# Shaping a helical minibinder against a DUF6626 family protein

A methionine at the very start of the target chain lies beside a helix that mixes hydrophobic and charged side chains. Together they form most of the site on this DUF6626 family protein from Aurantimonas, which a 91-residue minibinder meets with its first and third helices.

Target sequence: MKISDVYRELSSAEFARSQLEFSEIWLGRSKRYYSHLLAEGREPGIGTLIALEGRLRRQAGIAVQPEDRELLRRLGQRLRLHIETRGLIRAHRTRAGISTAESESLDRPRT

Starting binder: SEEEEEMDERIVEFLLGIFREILRRRIPEGDVREILREFREILRELAREARREHRRAGGPASDEEYLIDEVADRMTEKASRILEEWRRRRR

Predicted structure:
Amino acid sequence: MKISDVYRELSSAEFARSQLEFSEIWLGRSKRYYSHLLAEGREPGIGTLIALEGRLRRQAGIAVQPEDRELLRRLGQRLRLHIETRGLIRAHRTRAGISTAESESLDRPRT
Amino acid sequence: SEEEEEMDERIVEFLLGIFREILRRRIPEGDVREILREFREILRELAREARREHRRAGGPASDEEYLIDEVADRMTEKASRILEEWRRRRR
């Protein structure tokens, strides 16, 4: 699952109307954060993904249209699986002593 | 090559183990075993796709960590669909 897949689906459903809005409202980051990730070919760190999952859950809880609620719930479930998968891979790499790719894939928002 | 095939099988087995850990929290053991049997071939196809794209982009054949991450990203959608289907049948 790529962050651009989430943006595309939210954009199609008119929840994220611009990359700037996606960065600020959905990712909780500066307005150019998402466009910078795209330009660098990078993915968000786990902290940013957890924030996105929280936003998806909140919006699913207040969505009026059933199709919107289902979309937001489905995206949230896919994102949770993605977060768990990355976390487990990281745990296994740390135990095996493979730290280099972990550093690249763990781009933390504050550091 | 044989080295690439061996690496791809290591990647598949590693990610199958990761998915098993995720499933065990949600699904009875008998169903987990059944799902993993089917998912192994899905992971093989995803690994082949990732390797083809990596090779086309000029990436080194021994880039195991990159390929693990790429296959893991692709497997999440398939995994989500399988979990949704299982929950629907379970009621």

Nothing here is measured: every structure and every effect on binding comes from computation. Each round mutates the parent, the best design so far, and mutations are kept only where stated.

## Round 1: E65L

What happens when a glutamate in binder helix 3 becomes leucine?

Result: Predicted binding is sharply reduced, and the model finds no reliable placement. Binder E65 makes a hydrogen bond involving backbone with target R93. Leucine is uncharged, so it plausibly suits this arginine's surroundings poorly.

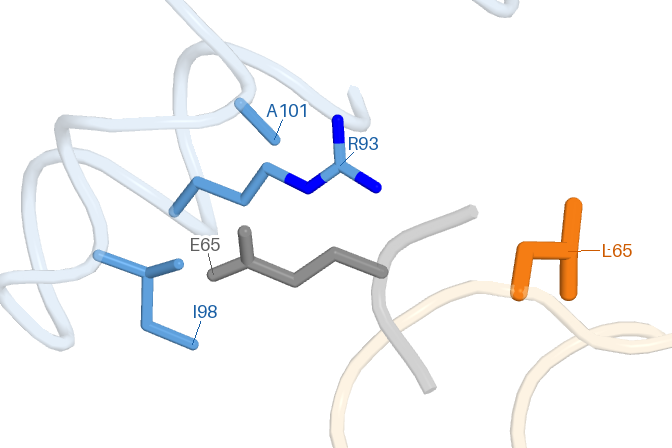
E65L overlaid on the parent's pose near target R93 and I98, with the old side chain gray, the new one orange and target residues blue. Only one of the repeated predictions is pictured each time, with dashes for its possible hydrogen bonds; the text counts only contacts that most of the models share.

## Round 2: E21W and D73W

Is there room for a tryptophan on each contacting helix?

Result: The modelled interaction gets weaker. Binder W21 still rests on target L88 but lacks the glutamate's hydrogen bond to H92. Binder W73 lies against target M1, K2 and H82, giving up a backbone hydrogen bond to M1 and a salt bridge to K2. Polar links to target R93 also vanish, so added bulk may disturb the wider fit.

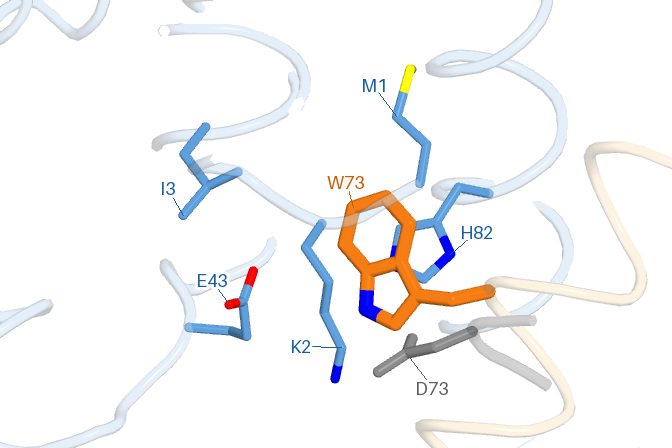
D73W beside target M1, K2 and H82.

## Round 3: I18V and R26F

How does helix 1 take a shorter branched residue and an aromatic in place of arginine?

Result: The pair is predicted to be very harmful, leaving no dependable pose. In the parent, binder I18 nestles among target T85, L88, I89 and H92, while binder R26 pairs with target E84. Thinner packing or the missing charge could be responsible.

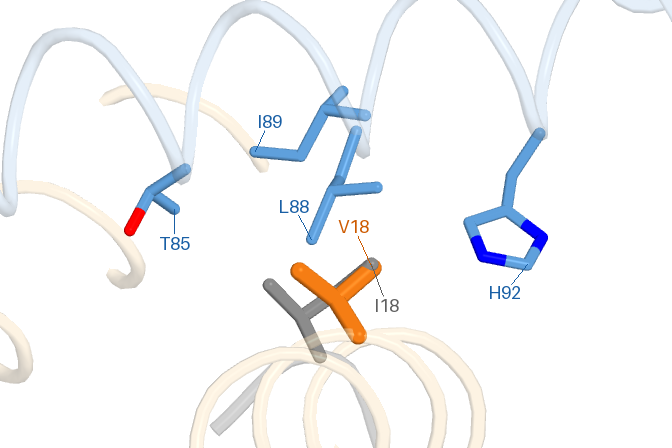
I18V among target T85, L88, I89 and H92.

## Round 4: D73V

Does binder position 73 need its acid?

Result: Predicted binding is essentially unchanged. Valine only grazes target M1, and both the backbone hydrogen bond and the salt bridge to target K2 are gone. Those links appear dispensable here.

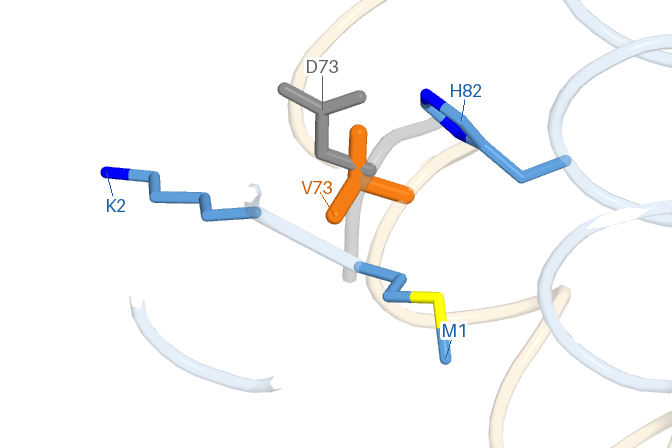
D73V near target M1, K2 and H82.

## Round 5: E21K

What does reversing a charge on helix 1 do?

Result: Predicted binding is improved, and E21K joins the parent. Binder E21 packs against target L88 and hydrogen-bonds to H92, whereas lysine merely brushes L88. Elsewhere, binder E65 gains a salt bridge to target R93, and binder S80 meets target R78. The benefit may be indirect, since the lysine's own contacts do not explain it.

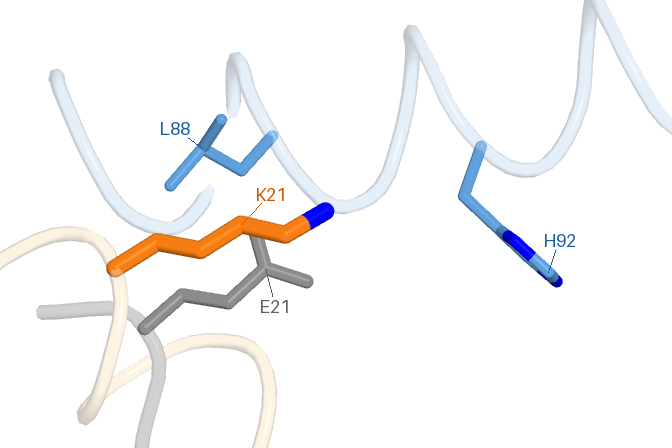
E21K beside target L88 and H92.

## Round 6: E77D and A79L

Can helix 3 take a shorter acid and a larger hydrophobe together?

Result: This variant is predicted to bind worse. Binder D77 keeps the salt bridge to target R78 and reaches M1, but approaches the like-charged target D5. Binder L79 presses on target L81, which alanine scarcely reaches. Meanwhile, helix 1 loses some packing and binder E65 loses its salt bridge.

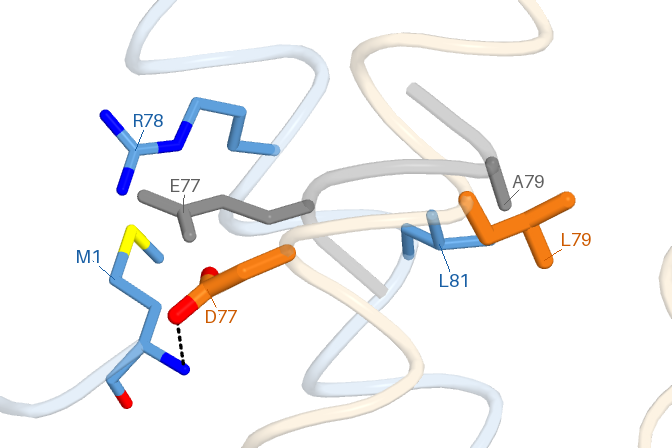
E77D and A79L with target M1, R78 and L81.

## Round 7: E77D

What does the shorter acid do alone?

Result: It is predicted to be harmless. Aspartate again trades packing on target R78 for contact with M1, retains the salt bridge and sits near target D5. This points to A79L, alone or in combination, as the previous round's problem, perhaps through crowding.

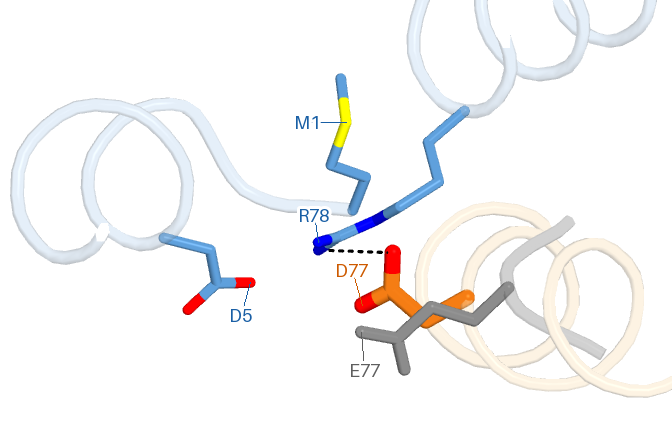
E77D among target M1, D5 and R78.

## Round 8: D69L and E84Y

What follows when two acids on helix 3 become leucine and tyrosine?

Result: The modelled interaction gets much weaker, and the pose shifts. Binder L69 abandons aspartate's salt bridge with target R93 to pack against target H82, T85, R86 and I89. Binder Y84 finds no lasting partner, although it removes an acid near target E70. Binder I18 and I22 both lose packing, suggesting that the new hydrophobic contacts come at the expense of the original fit.

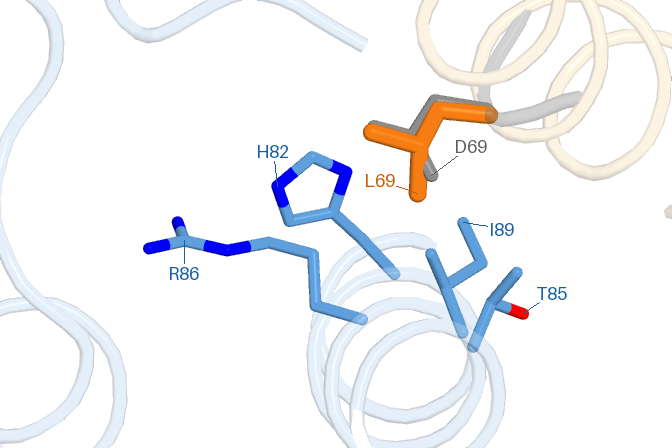
D69L near target H82, T85, R86 and I89, with the old binder overlaid on the new pose.

## Round 9: R26N

Can a small neutral amide stand in for this helix 1 arginine?

Result: Predicted binding stays about level. The salt bridge to target E84 disappears, and asparagine makes no persistent contact. The lost charge is therefore an unlikely explanation for round 3, leaving I18V or the phenylalanine itself under suspicion.

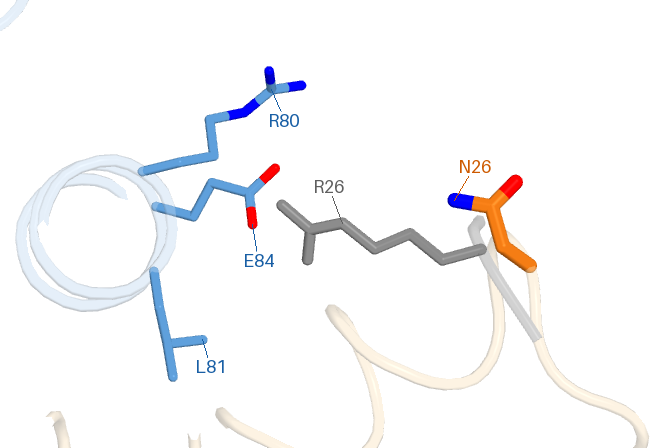
R26N near target R80, L81 and E84.

## Round 10: I22V and S80D

What if an isoleucine on helix 1 shrinks while helix 3 gains an acid?

Result: Together they are predicted to be harmless. Binder V22 only skims target L81, E84, T85 and L88, where isoleucine packs closely. Binder D80 lies against target R78, as serine does. New packing from binder F19 and K21 may compensate for the shorter side chain.

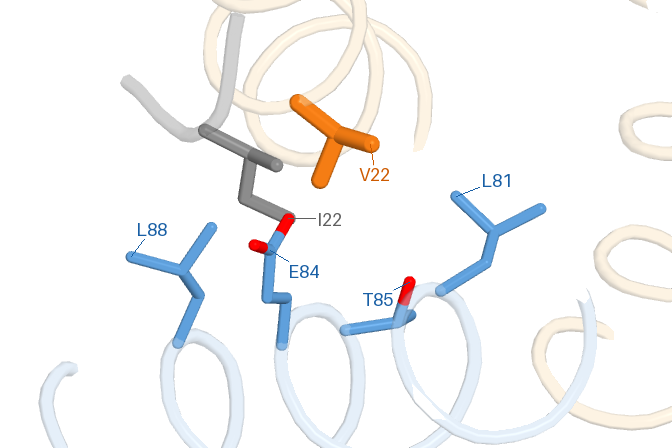
I22V facing target L81, E84, T85 and L88.

## Round 11: T76V and S80D

How does that aspartate fare alongside a threonine-to-valine swap on helix 3?

Result: The modelled interaction is about as strong as before. Binder V76, similar in shape to threonine, keeps target L81 and H82 and adds T85. Binder D80 touches target L81 as well as R78, but binder E77 loses its salt bridge to R78. Gains and losses may cancel.

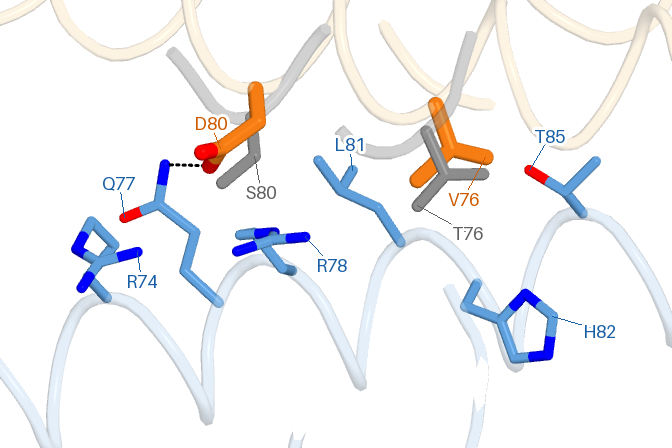
T76V and S80D near target R78, L81, H82 and T85.

## Round 12: F14N and R87Q

What do amides do in place of a helix 1 aromatic and a helix 3 arginine?

Result: They are predicted to diminish binding greatly. Binder F14 covers target I89 and H92, while asparagine hardly reaches H92. Binder Q87 grazes target Q77 and removes a positive charge near target R73. Binder I18 and I68 lose packing too. The missing ring is the likelier cause, though it is not tested alone.

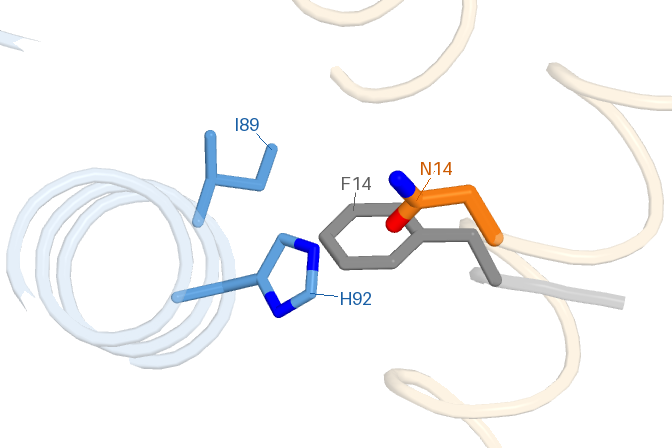
F14N beside target I89 and H92.

## Round 13: E65D and T76S

Can two helix 3 residues shrink while keeping their chemistry?

Result: Predicted binding is roughly unchanged. Binder D65 no longer touches target I98, but retains the hydrogen bond, packing and salt bridge with R93. Binder S76 keeps target L81 and lets go of H82. Compared with round 1, this suggests that charge matters more than length at position 65.

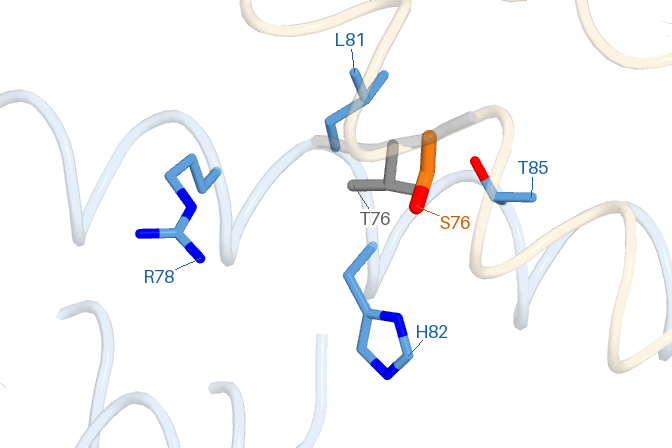
T76S near target L81, H82 and T85.

## Round 14: I22Q and L83R

What if a hydrophobe on each contacting helix turns polar?

Result: The design is predicted to bind far worse. Binder Q22 keeps target L88 but loses L81, E84 and T85. Binder R83, like the leucine it replaces, has only a glancing contact with target L81. Salt bridges from binder R26 and E65 also break. Since valine is tolerated at 22, polarity there is a plausible culprit, though R83 may contribute.

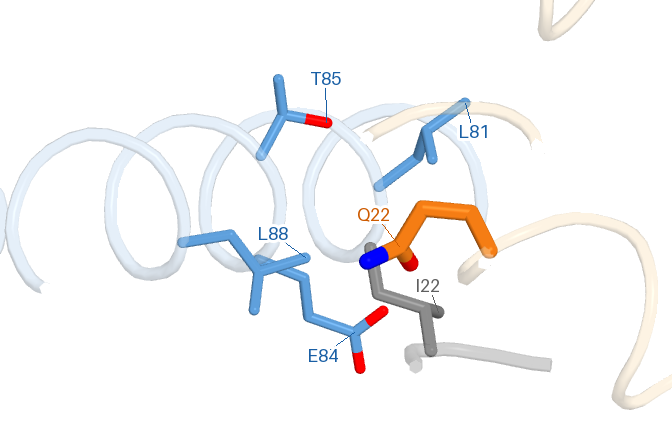
I22Q facing target L81, E84, T85 and L88.

## Round 15: D73S and M75Q

How do two neutral polar residues fare in the middle of helix 3?

Result: The pair is predicted to boost binding, and both mutations enter the parent. Binder S73 preserves aspartate's hydrogen bonding with the backbone of target M1, with less packing and no charge. Binder Q75 lightly touches target T85, where methionine has no stable contact. These modest differences do not clearly explain the gain, and neither mutation can be credited alone.

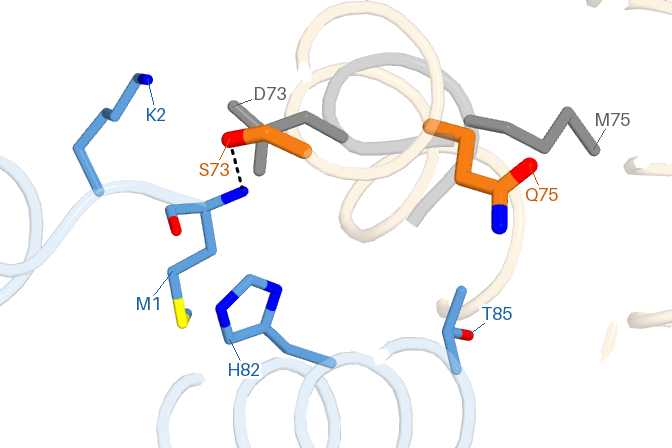
D73S and M75Q near target M1, K2, H82 and T85.

## Round 16: L15Q and E65F

What comes of a glutamine on helix 1 and a phenylalanine on helix 3?

Result: Predicted binding drops steeply, and no trustworthy pose emerges. In the parent, binder L15 only brushes target I89, while binder E65 packs against target R93 and I98 and forms a salt bridge with R93. Losing the acid fits round 1, although L15Q could also unsettle the binder's fold.

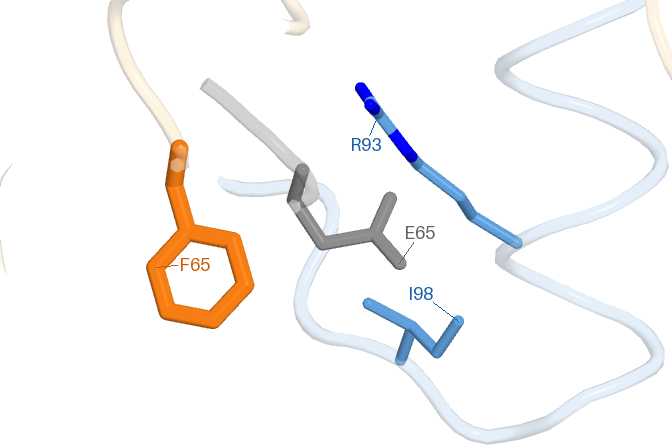
E65F overlaid on the parent's pose beside target R93 and I98.

## Round 17: A72G

Does a single methyl group on helix 3 matter?

Result: Removing it is predicted to be harmful. Binder A72 lightly touches target T85 and I89, whereas glycine grazes only T85, and binder E65 stops packing on target R93. Glycine may both leave a gap and loosen the helix.

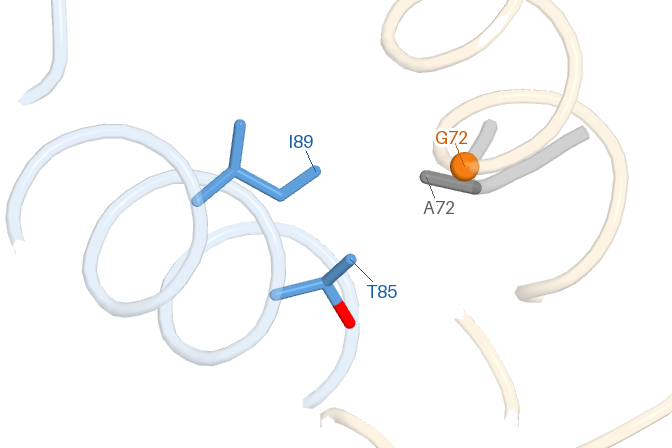
A72G beside target T85 and I89.

## What this target wants

The best design carries E21K, D73S and M75Q. It is predicted to bind better than the start, with a confidently modelled interface.

Final binder: SEEEEEMDERIVEFLLGIFRKILRRRIPEGDVREILREFREILRELAREARREHRRAGGPASDEEYLIDEVASRQTEKASRILEEWRRRRR

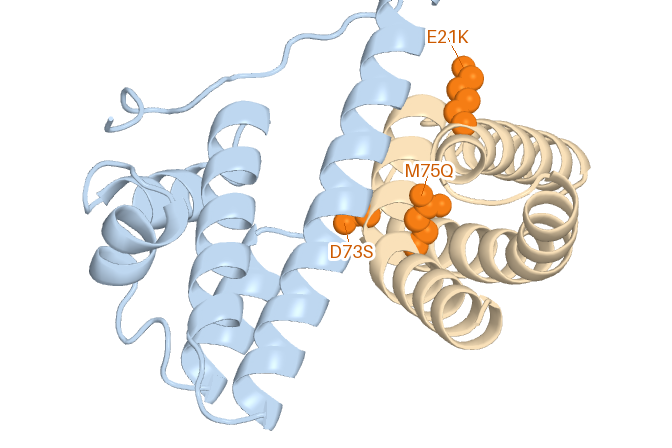
The final complex, with the target pale blue, the binder pale orange and side chains that differ from the start as orange spheres.

The predictions favor a hydrophobic center, with binder F14, I18, I22 and I68 covering target T85, L88, I89 and H92. An aromatic at 14, isoleucine at 18 and a branched hydrophobe at 22 look safest, though that evidence comes from paired mutations. They also favor acids facing target R93: glutamate or aspartate at binder 65, and probably aspartate at 69.

Elsewhere on the binder, the models prefer lysine to glutamate at 21, serine at 73 beside target M1 together with glutamine at 75, and alanine at 72. Positions 26, 76, 77 and 80 tolerate modest substitutions. The predictions argue against hydrophobes replacing the acids near target R93, polar residues in the hydrophobic center, glycine at 72 and, more tentatively, extra bulk at 79 or paired tryptophans at 21 and 73.